Scientist: The target is a DUF6894 domain-containing protein from Hyphomicrobiales, possibly just one domain of it. Its sequence is: MPRYFFNLNLEGEVVPDLEGQDFRDADEAWEATLAMARNLMQTEFSRPVNWTACYFQVTDEAGDIVHEFPFVEAINLSHPMH

The starting binder is a nanobody, numbered sequentially along its chain rather than by an antibody scheme: QVQLVESGGGLVQAGDSLRLSCAASGRYFSLFAMGWFRQALGKEREFVAVISGSGGSTYYTDSVKGRFTISRDNAKNTVYLQMNSLKPEDTAVYYCARYKSLNMGDYSRPENYNYWGQGTQVTVSS

Predicted starting complex, target first:
Amino acid sequence: MPRYFFNLNLEGEVVPDLEGQDFRDADEAWEATLAMARNLMQTEFSRPVNWTACYFQVTDEAGDIVHEFPFVEAINLSHPMH
Amino acid sequence: QVQLVESGGGLVQAGDSLRLSCAASGRYFSLFAMGWFRQALGKEREFVAVISGSGGSTYYTDSVKGRFTISRDNAKNTVYLQMNSLKPEDTAVYYCARYKSLNMGDYSRPENYNYWGQGTQVTVSS
Repeated sequence: MPRYFFNLNLEGEVVPDLEGQDFRDADEAWEATLAMARNLMQTEFSRPVNWTACYFQVTDEAGDIVHEFPFVEAINLSHPMH
Repeated sequence: QVQLVESGGGLVQAGDSLRLSCAASGRYFSLFAMGWFRQALGKEREFVAVISGSGGSTYYTDSVKGRFTISRDNAKNTVYLQMNSLKPEDTAVYYCARYKSLNMGDYSRPENYNYWGQGTQVTVSS
């Protein structure tokens, strides 16, 4: 299974993913990115975070960018239109 | 830029307890695993304990299991090490460290931590 690295940018601070995770393909890795972003946005911090300035940069083992995921995308998908 | 400051070390007798504290700066404290390491005179720095960012997972080196408890208070940006039943072999400088990524890989390796405190001396006499 391909391995993907979920590198995080938090308001300019880069937090590399040193371990990575194995997924079937890039579509499964994208679903995992959405879940990770949702979990982070539910985490309580000492100060409010500007999520519009945060994103994932997901890479493969070769270091090639597979996708970038702005956190605002998770917000839009998390608010059902009723 | 993260700063870590340990406190609570001292001289105690075997069987005594001590509680170490580590005050962290920075707004993302709750995202990162935090670890305690120790270095005895003439030895390499060794892993003692680690706690996940949320506090949901803890791991210990075998020699301290059942005696030491790592905990954290994310509202106060503080990590604790409760050390009970202290032994002379626990004598060391104790260091607080922050893991360098969100995913804990090999948490026992000091090179996987990118911020370190200055250390606090713990001395256990017989």

Which site are we looking at?

Colleague: It spans the target's strands and loops from Leu8 to Glu19, plus helical Leu40 and the loop from Thr43 to Val49, mixing hydrophobic and acidic side chains. All the structures and binding effects here are computed, and only experiments could confirm them. Each design is compared with the template, meaning the best design so far.

Scientist: Is Y28F, in CDR1, a favourable mutation?

Colleague: It is predicted to be neutral, so the starting design remains the template. The mutation removes the hydroxyl from the binder's Tyr28, but neither version settles into a reliable position on the target, leaving no contacts to compare.

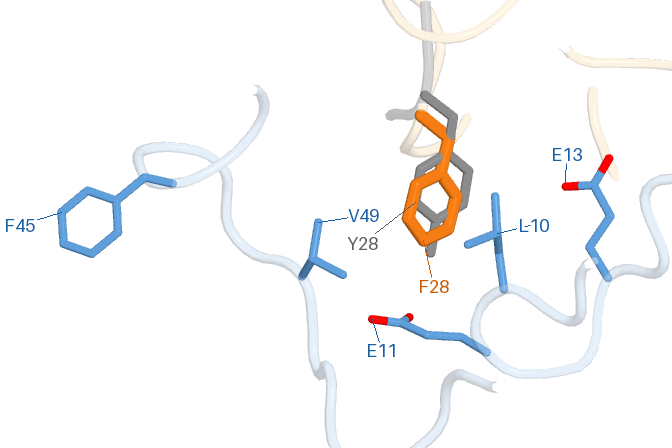
Y28F near target Leu10, Glu11, Glu13, Phe45 and Val49, with the old side chain gray, the new one orange and target residues blue, as in all the close-ups. These views use one predicted model apiece and draw its polar contacts as dashes; the text counts only contacts that most of the models share.

Scientist: Is the R27K version, also in CDR1, a better binder than the template?

Colleague: Yes, it is predicted to be better, and it becomes the template. There is now a credible binding arrangement, in which the binder's Lys27 forms a salt bridge with target Glu11. Arginine is positive too, so charge alone cannot explain this. Lysine's smaller tip may fit more easily, but without a dependable arrangement for Arg27, that is a guess.

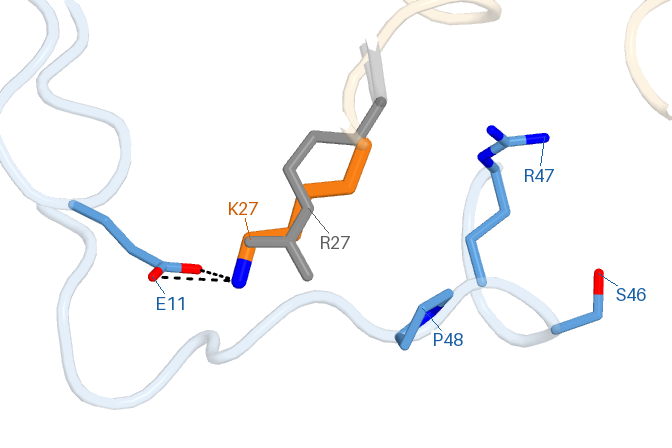
R27K with target Glu11, Ser46, Arg47 and Pro48.

Scientist: Suppose I claim that Y115D, in CDR3, improves binding. Do you agree?

Colleague: I disagree; predicted binding is worse. The binder's Tyr115 makes a hydrogen bond to target Glu13, whereas the aspartate design has no trustworthy placement. Aspartate is shorter and cannot normally donate that bond, and its negative charge probably repels the glutamate.

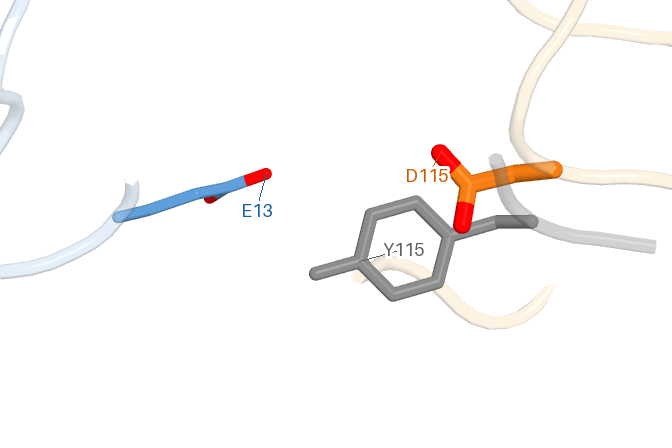
Y115D with target Glu13.

Scientist: With Lys27 in place, is Y28F favourable?

Colleague: Yes, this time the prediction is favourable, and we keep it. Both rings rest against target Leu10, Glu11 and Val49, though phenylalanine gives up the tyrosine's hydrogen bond to Glu11. The binder's Lys27 gains contact with Glu11 and Val49 and a hydrogen bond to the backbone of Pro48, while its Leu102 loses touch with Leu40. Dropping the hydroxyl may let CDR1 sit more snugly. A mutation that looks neutral in one background can matter in another.

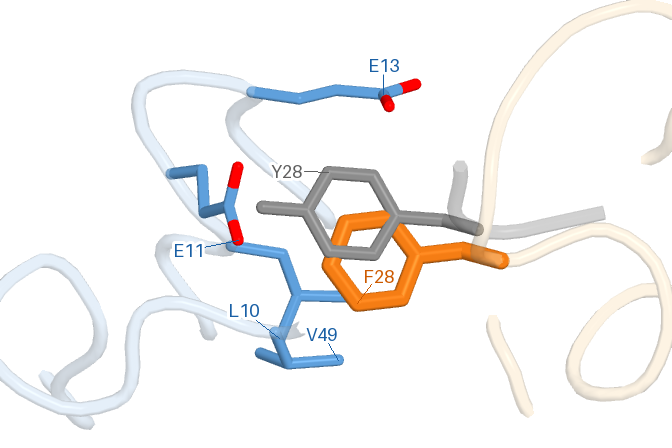
Y28F in the Lys27 design, with target Leu10, Glu11, Glu13 and Val49.

Scientist: Does L31F, in CDR1, give a better binder?

Colleague: No, the two are predicted to be on par, so leucine stays. The binder's Leu31 touches target Leu40 and Glu44, and the larger ring reaches Leu10 and Thr43 as well. Binder Leu102 regains Leu40, but binder Ser101 loses its hydrogen bond to the backbone of Pro16. The gains and the loss may cancel.

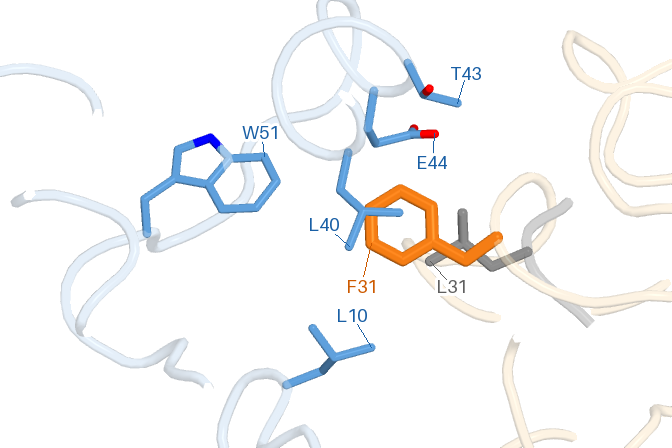
L31F with target Leu10, Leu40, Thr43, Glu44 and Trp51.

Scientist: My next claim is that S30I, in CDR1, beats the template. Agree or disagree?

Colleague: Agree, it is predicted to bind far better, and it is the new template. The binder's Ser30 donates a hydrogen bond to target Glu44, while isoleucine instead nestles against Thr43 and Phe45. Binder Phe28 and Leu31 now meet Phe45 too, and Lys27 lies against target Arg47. Leu31 loses Glu44, and the backbone of binder Asn74 loses a hydrogen bond to Arg47. I infer that a hydrophobic cluster around Phe45 is worth much more than those polar bonds, which must compete with water.

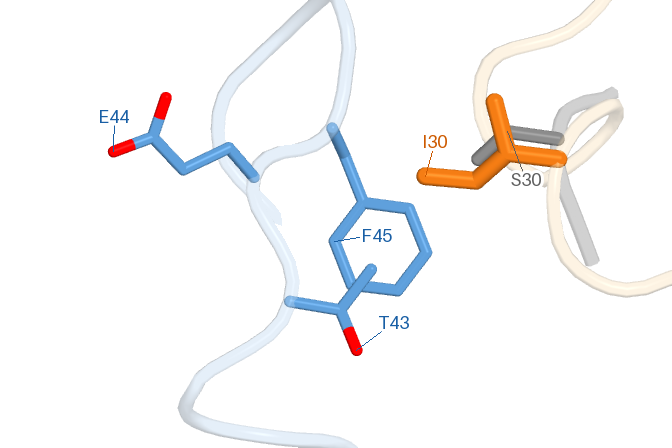
S30I with target Thr43, Glu44 and Phe45.

Scientist: Is L102V, in CDR3, a favourable change?

Colleague: No, it is predicted to be strongly unfavourable. The binder's Leu102 contacts target Leu8 and Val15, both on strands, and valine retains only Leu8. Valine is still hydrophobic, but it is a carbon shorter and branches closer to the backbone, so it probably cannot span the patch.

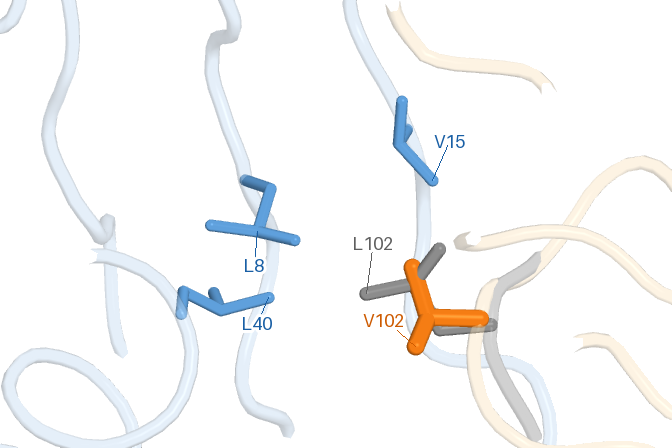
L102V with target Leu8, Val15 and Leu40.

Scientist: Is the R98M design, another CDR3 change, better than the template?

Colleague: No, it is expected to be a much poorer binder. The binder's Arg98 forms a salt bridge with target Glu13, and with methionine no convincing complex emerges. Methionine is long and flexible but uncharged, which suggests that the positive charge is what counts.

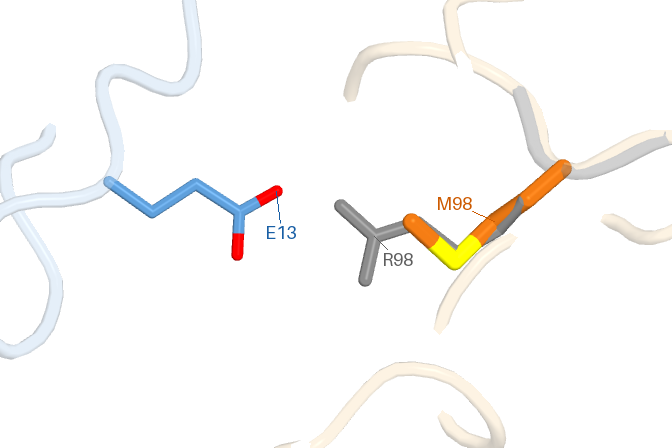
R98M laid onto the earlier design's pose, with target Glu13.

Scientist: Would you agree that L102S improves on the template?

Colleague: I disagree; the prediction is far worse. The binder no longer finds a well-defined position. Serine is small and polar, so it is unlikely to cover target Leu8 and Val15 as leucine does.

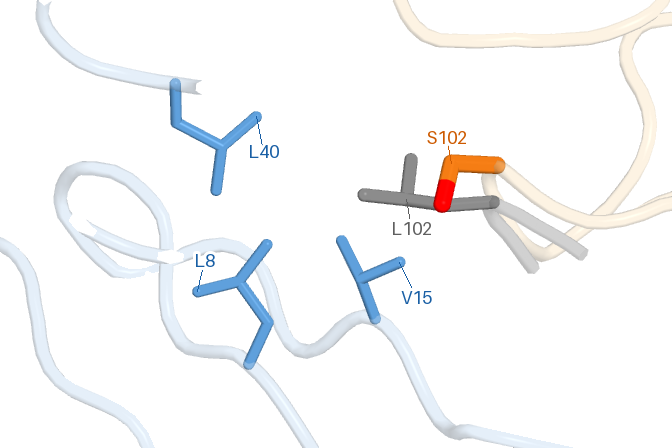
L102S laid onto the earlier design's pose, with target Leu8, Val15 and Leu40.

Scientist: And is L102R favourable?

Colleague: No, it is computed to be highly unfavourable, again with an uncertain placement. Arginine has ample length, but would bring a charge to the greasy surface of target Leu8 and Val15. Taken with valine and serine, this suggests the position needs both reach and hydrophobicity.

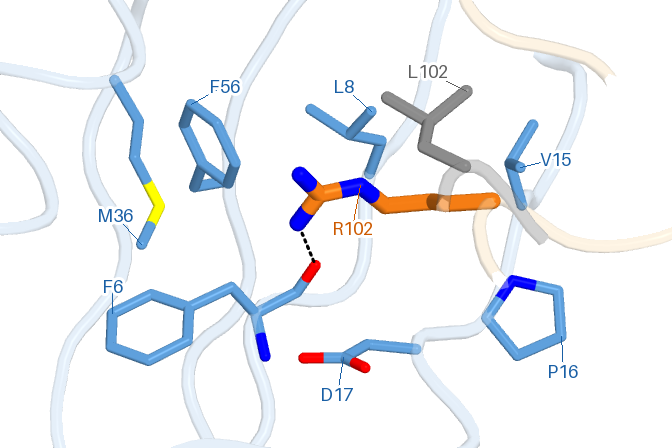
L102R with target Phe6, Leu8, Val15, Pro16, Asp17, Met36 and Phe56.

Scientist: Next door in CDR3, does S101T make a better binder?

Colleague: No, a poorer one is predicted. The binder's Ser101 touches target Leu18 and makes a hydrogen bond to the backbone of Pro16. Threonine touches both residues but loses that bond, and binder Tyr99 loses Leu18. The hydroxyl is still there, so the added methyl may be forcing it out of line.

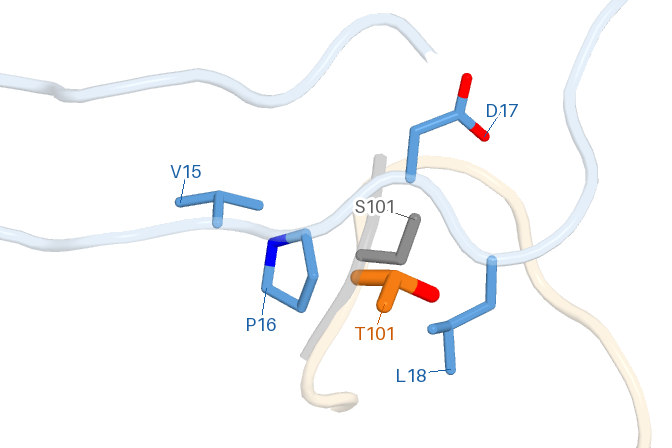
S101T with target Val15, Pro16, Asp17 and Leu18.

Scientist: Take the claim that S101Y binds better. Does it hold?

Colleague: It doesn't; modelled binding is far worse. Tyrosine also lies against target Pro16 and Leu18 without serine's hydrogen bond, and now both Tyr99 and Lys100 of the binder lose Leu18. The bulkier replacement costs more, as we might expect if a tight space lets only a small side chain reach the target's backbone.

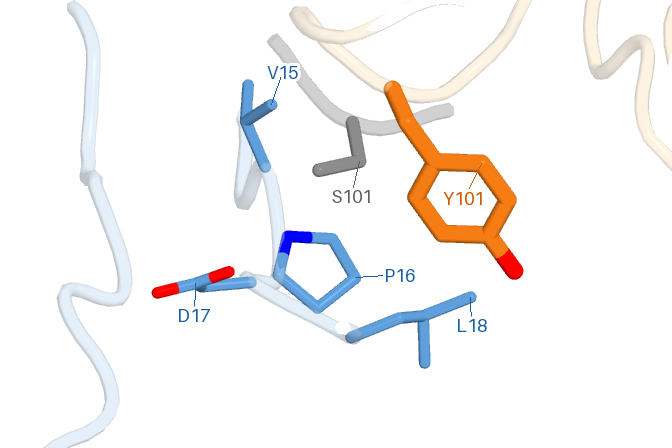
S101Y with target Val15, Pro16, Asp17 and Leu18.

Scientist: Is R98Y a favourable mutation?

Colleague: No, the prediction is very unfavourable. The salt bridge to target Glu13 disappears, and the binder's Tyr98 makes no lasting contact with the target. Tyrosine can donate a hydrogen bond, yet like methionine it lacks a charge, strengthening the inference that this position needs one.

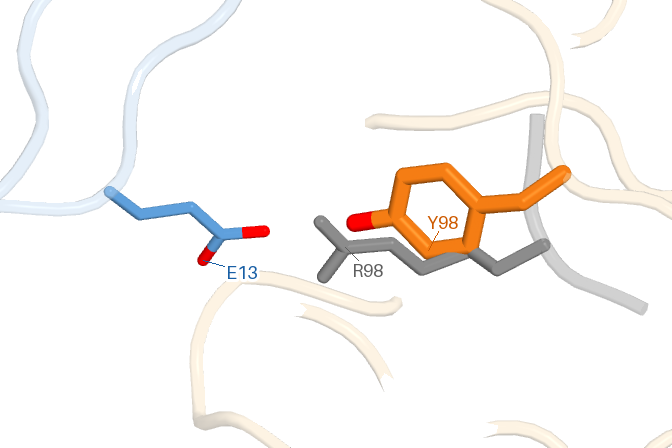
R98Y with target Glu13.

Scientist: Does the Y99L version, in CDR3, outdo the template?

Colleague: No, they are predicted to be about level, and tyrosine stays. The binder's Tyr99 leans on target Leu18, while leucine has no persistent partner. However, binder Asn103 gains a hydrogen bond to the backbone of Leu18, and binder Tyr115 rests against Glu13. Either those compensate, or the ring contributes little to begin with.

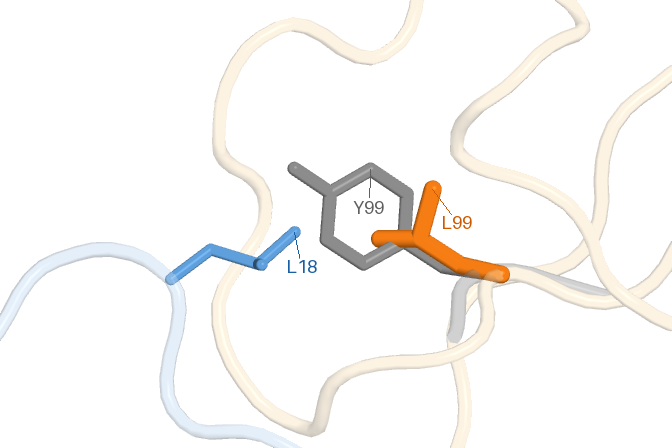
Y99L with target Leu18.

Scientist: Say I claim that F28N is an improvement. Agree?

Colleague: I disagree; it is expected to bind far worse. The binder's Phe28 sits among target Leu10, Glu11, Phe45 and Val49, and with asparagine the predicted arrangement becomes unreliable. A small polar amide is probably a poor substitute for a ring in this largely hydrophobic spot.

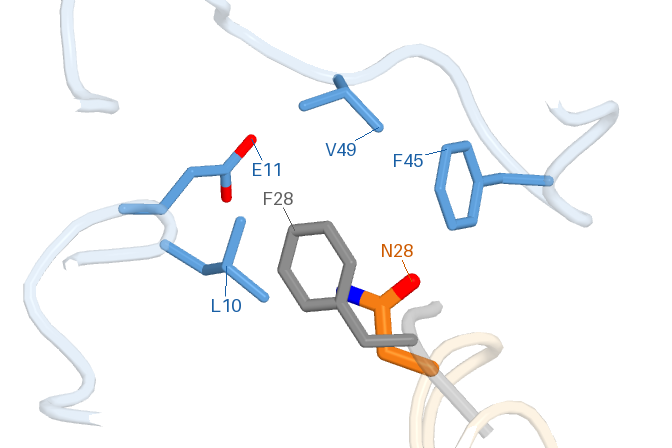
F28N laid onto the earlier design's pose, with target Leu10, Glu11, Phe45 and Val49.

Scientist: Is D106G, in CDR3, favourable?

Colleague: Yes, it is predicted to be favourable, and it is carried forward. The binder's Asp106 has no stable target contact and glycine merely grazes Glu19, but binder Asn103 gains a hydrogen bond to Asp17. The contacts at 106 explain little. Removing a negative charge near the target's acidic loop may help, as may glycine's flexibility, and this design cannot separate the two.

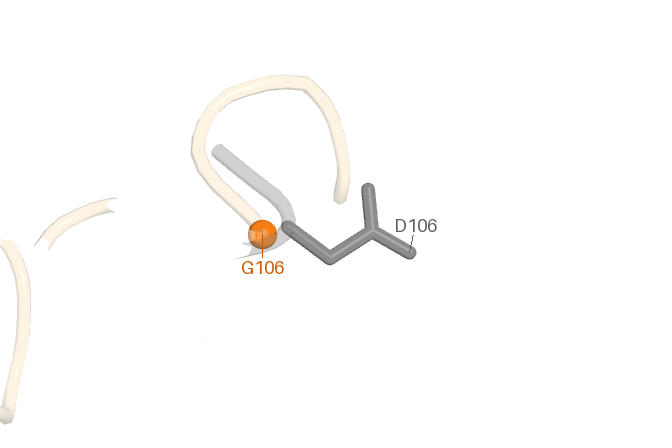
D106G, with no target residue close enough to be drawn.

Scientist: Which design is best overall?

Colleague: R27K+Y28F+S30I+D106G. It is predicted to bind far better than the starting design, and its modelled interface is well defined where the start's is not. Its sequence is: QVQLVESGGGLVQAGDSLRLSCAASGKFFILFAMGWFRQALGKEREFVAVISGSGGSTYYTDSVKGRFTISRDNAKNTVYLQMNSLKPEDTAVYYCARYKSLNMGGYSRPENYNYWGQGTQVTVSS

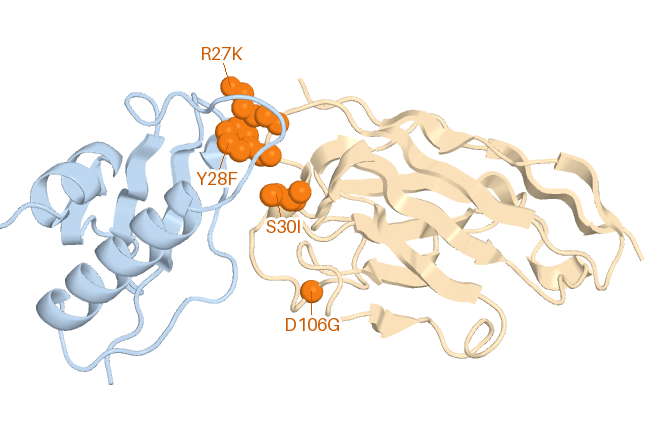
The whole final complex, with the target pale blue, the binder pale orange and the side chains that differ from the start as orange spheres.

Scientist: So what does this target want from a binder?

Colleague: In CDR1, the predictions favour a hydrophobic cluster around target Phe45: phenylalanine at binder position 28, isoleucine at 30, and leucine at 31, where phenylalanine does about as well in an earlier template. Beside it, they favour lysine at 27, paired with target Glu11.

In CDR3, they favour arginine at 98 and tyrosine at 115 to engage target Glu13, a small serine at 101 to reach the backbone of Pro16, and leucine at 102 to cover Leu8 and Val15. Glycine is preferred to aspartate at 106, and 99 tolerates leucine. Binder Phe32, Lys100, Asn103, Gly105 and Asn112 also touch the target, but their preferences are untested.

The predictions argue against a small polar residue at 28 or 30, losing the charge at 98, extra bulk at 101, a shorter, polar or charged side chain at 102, and an acidic one at 115 facing the target's Glu13.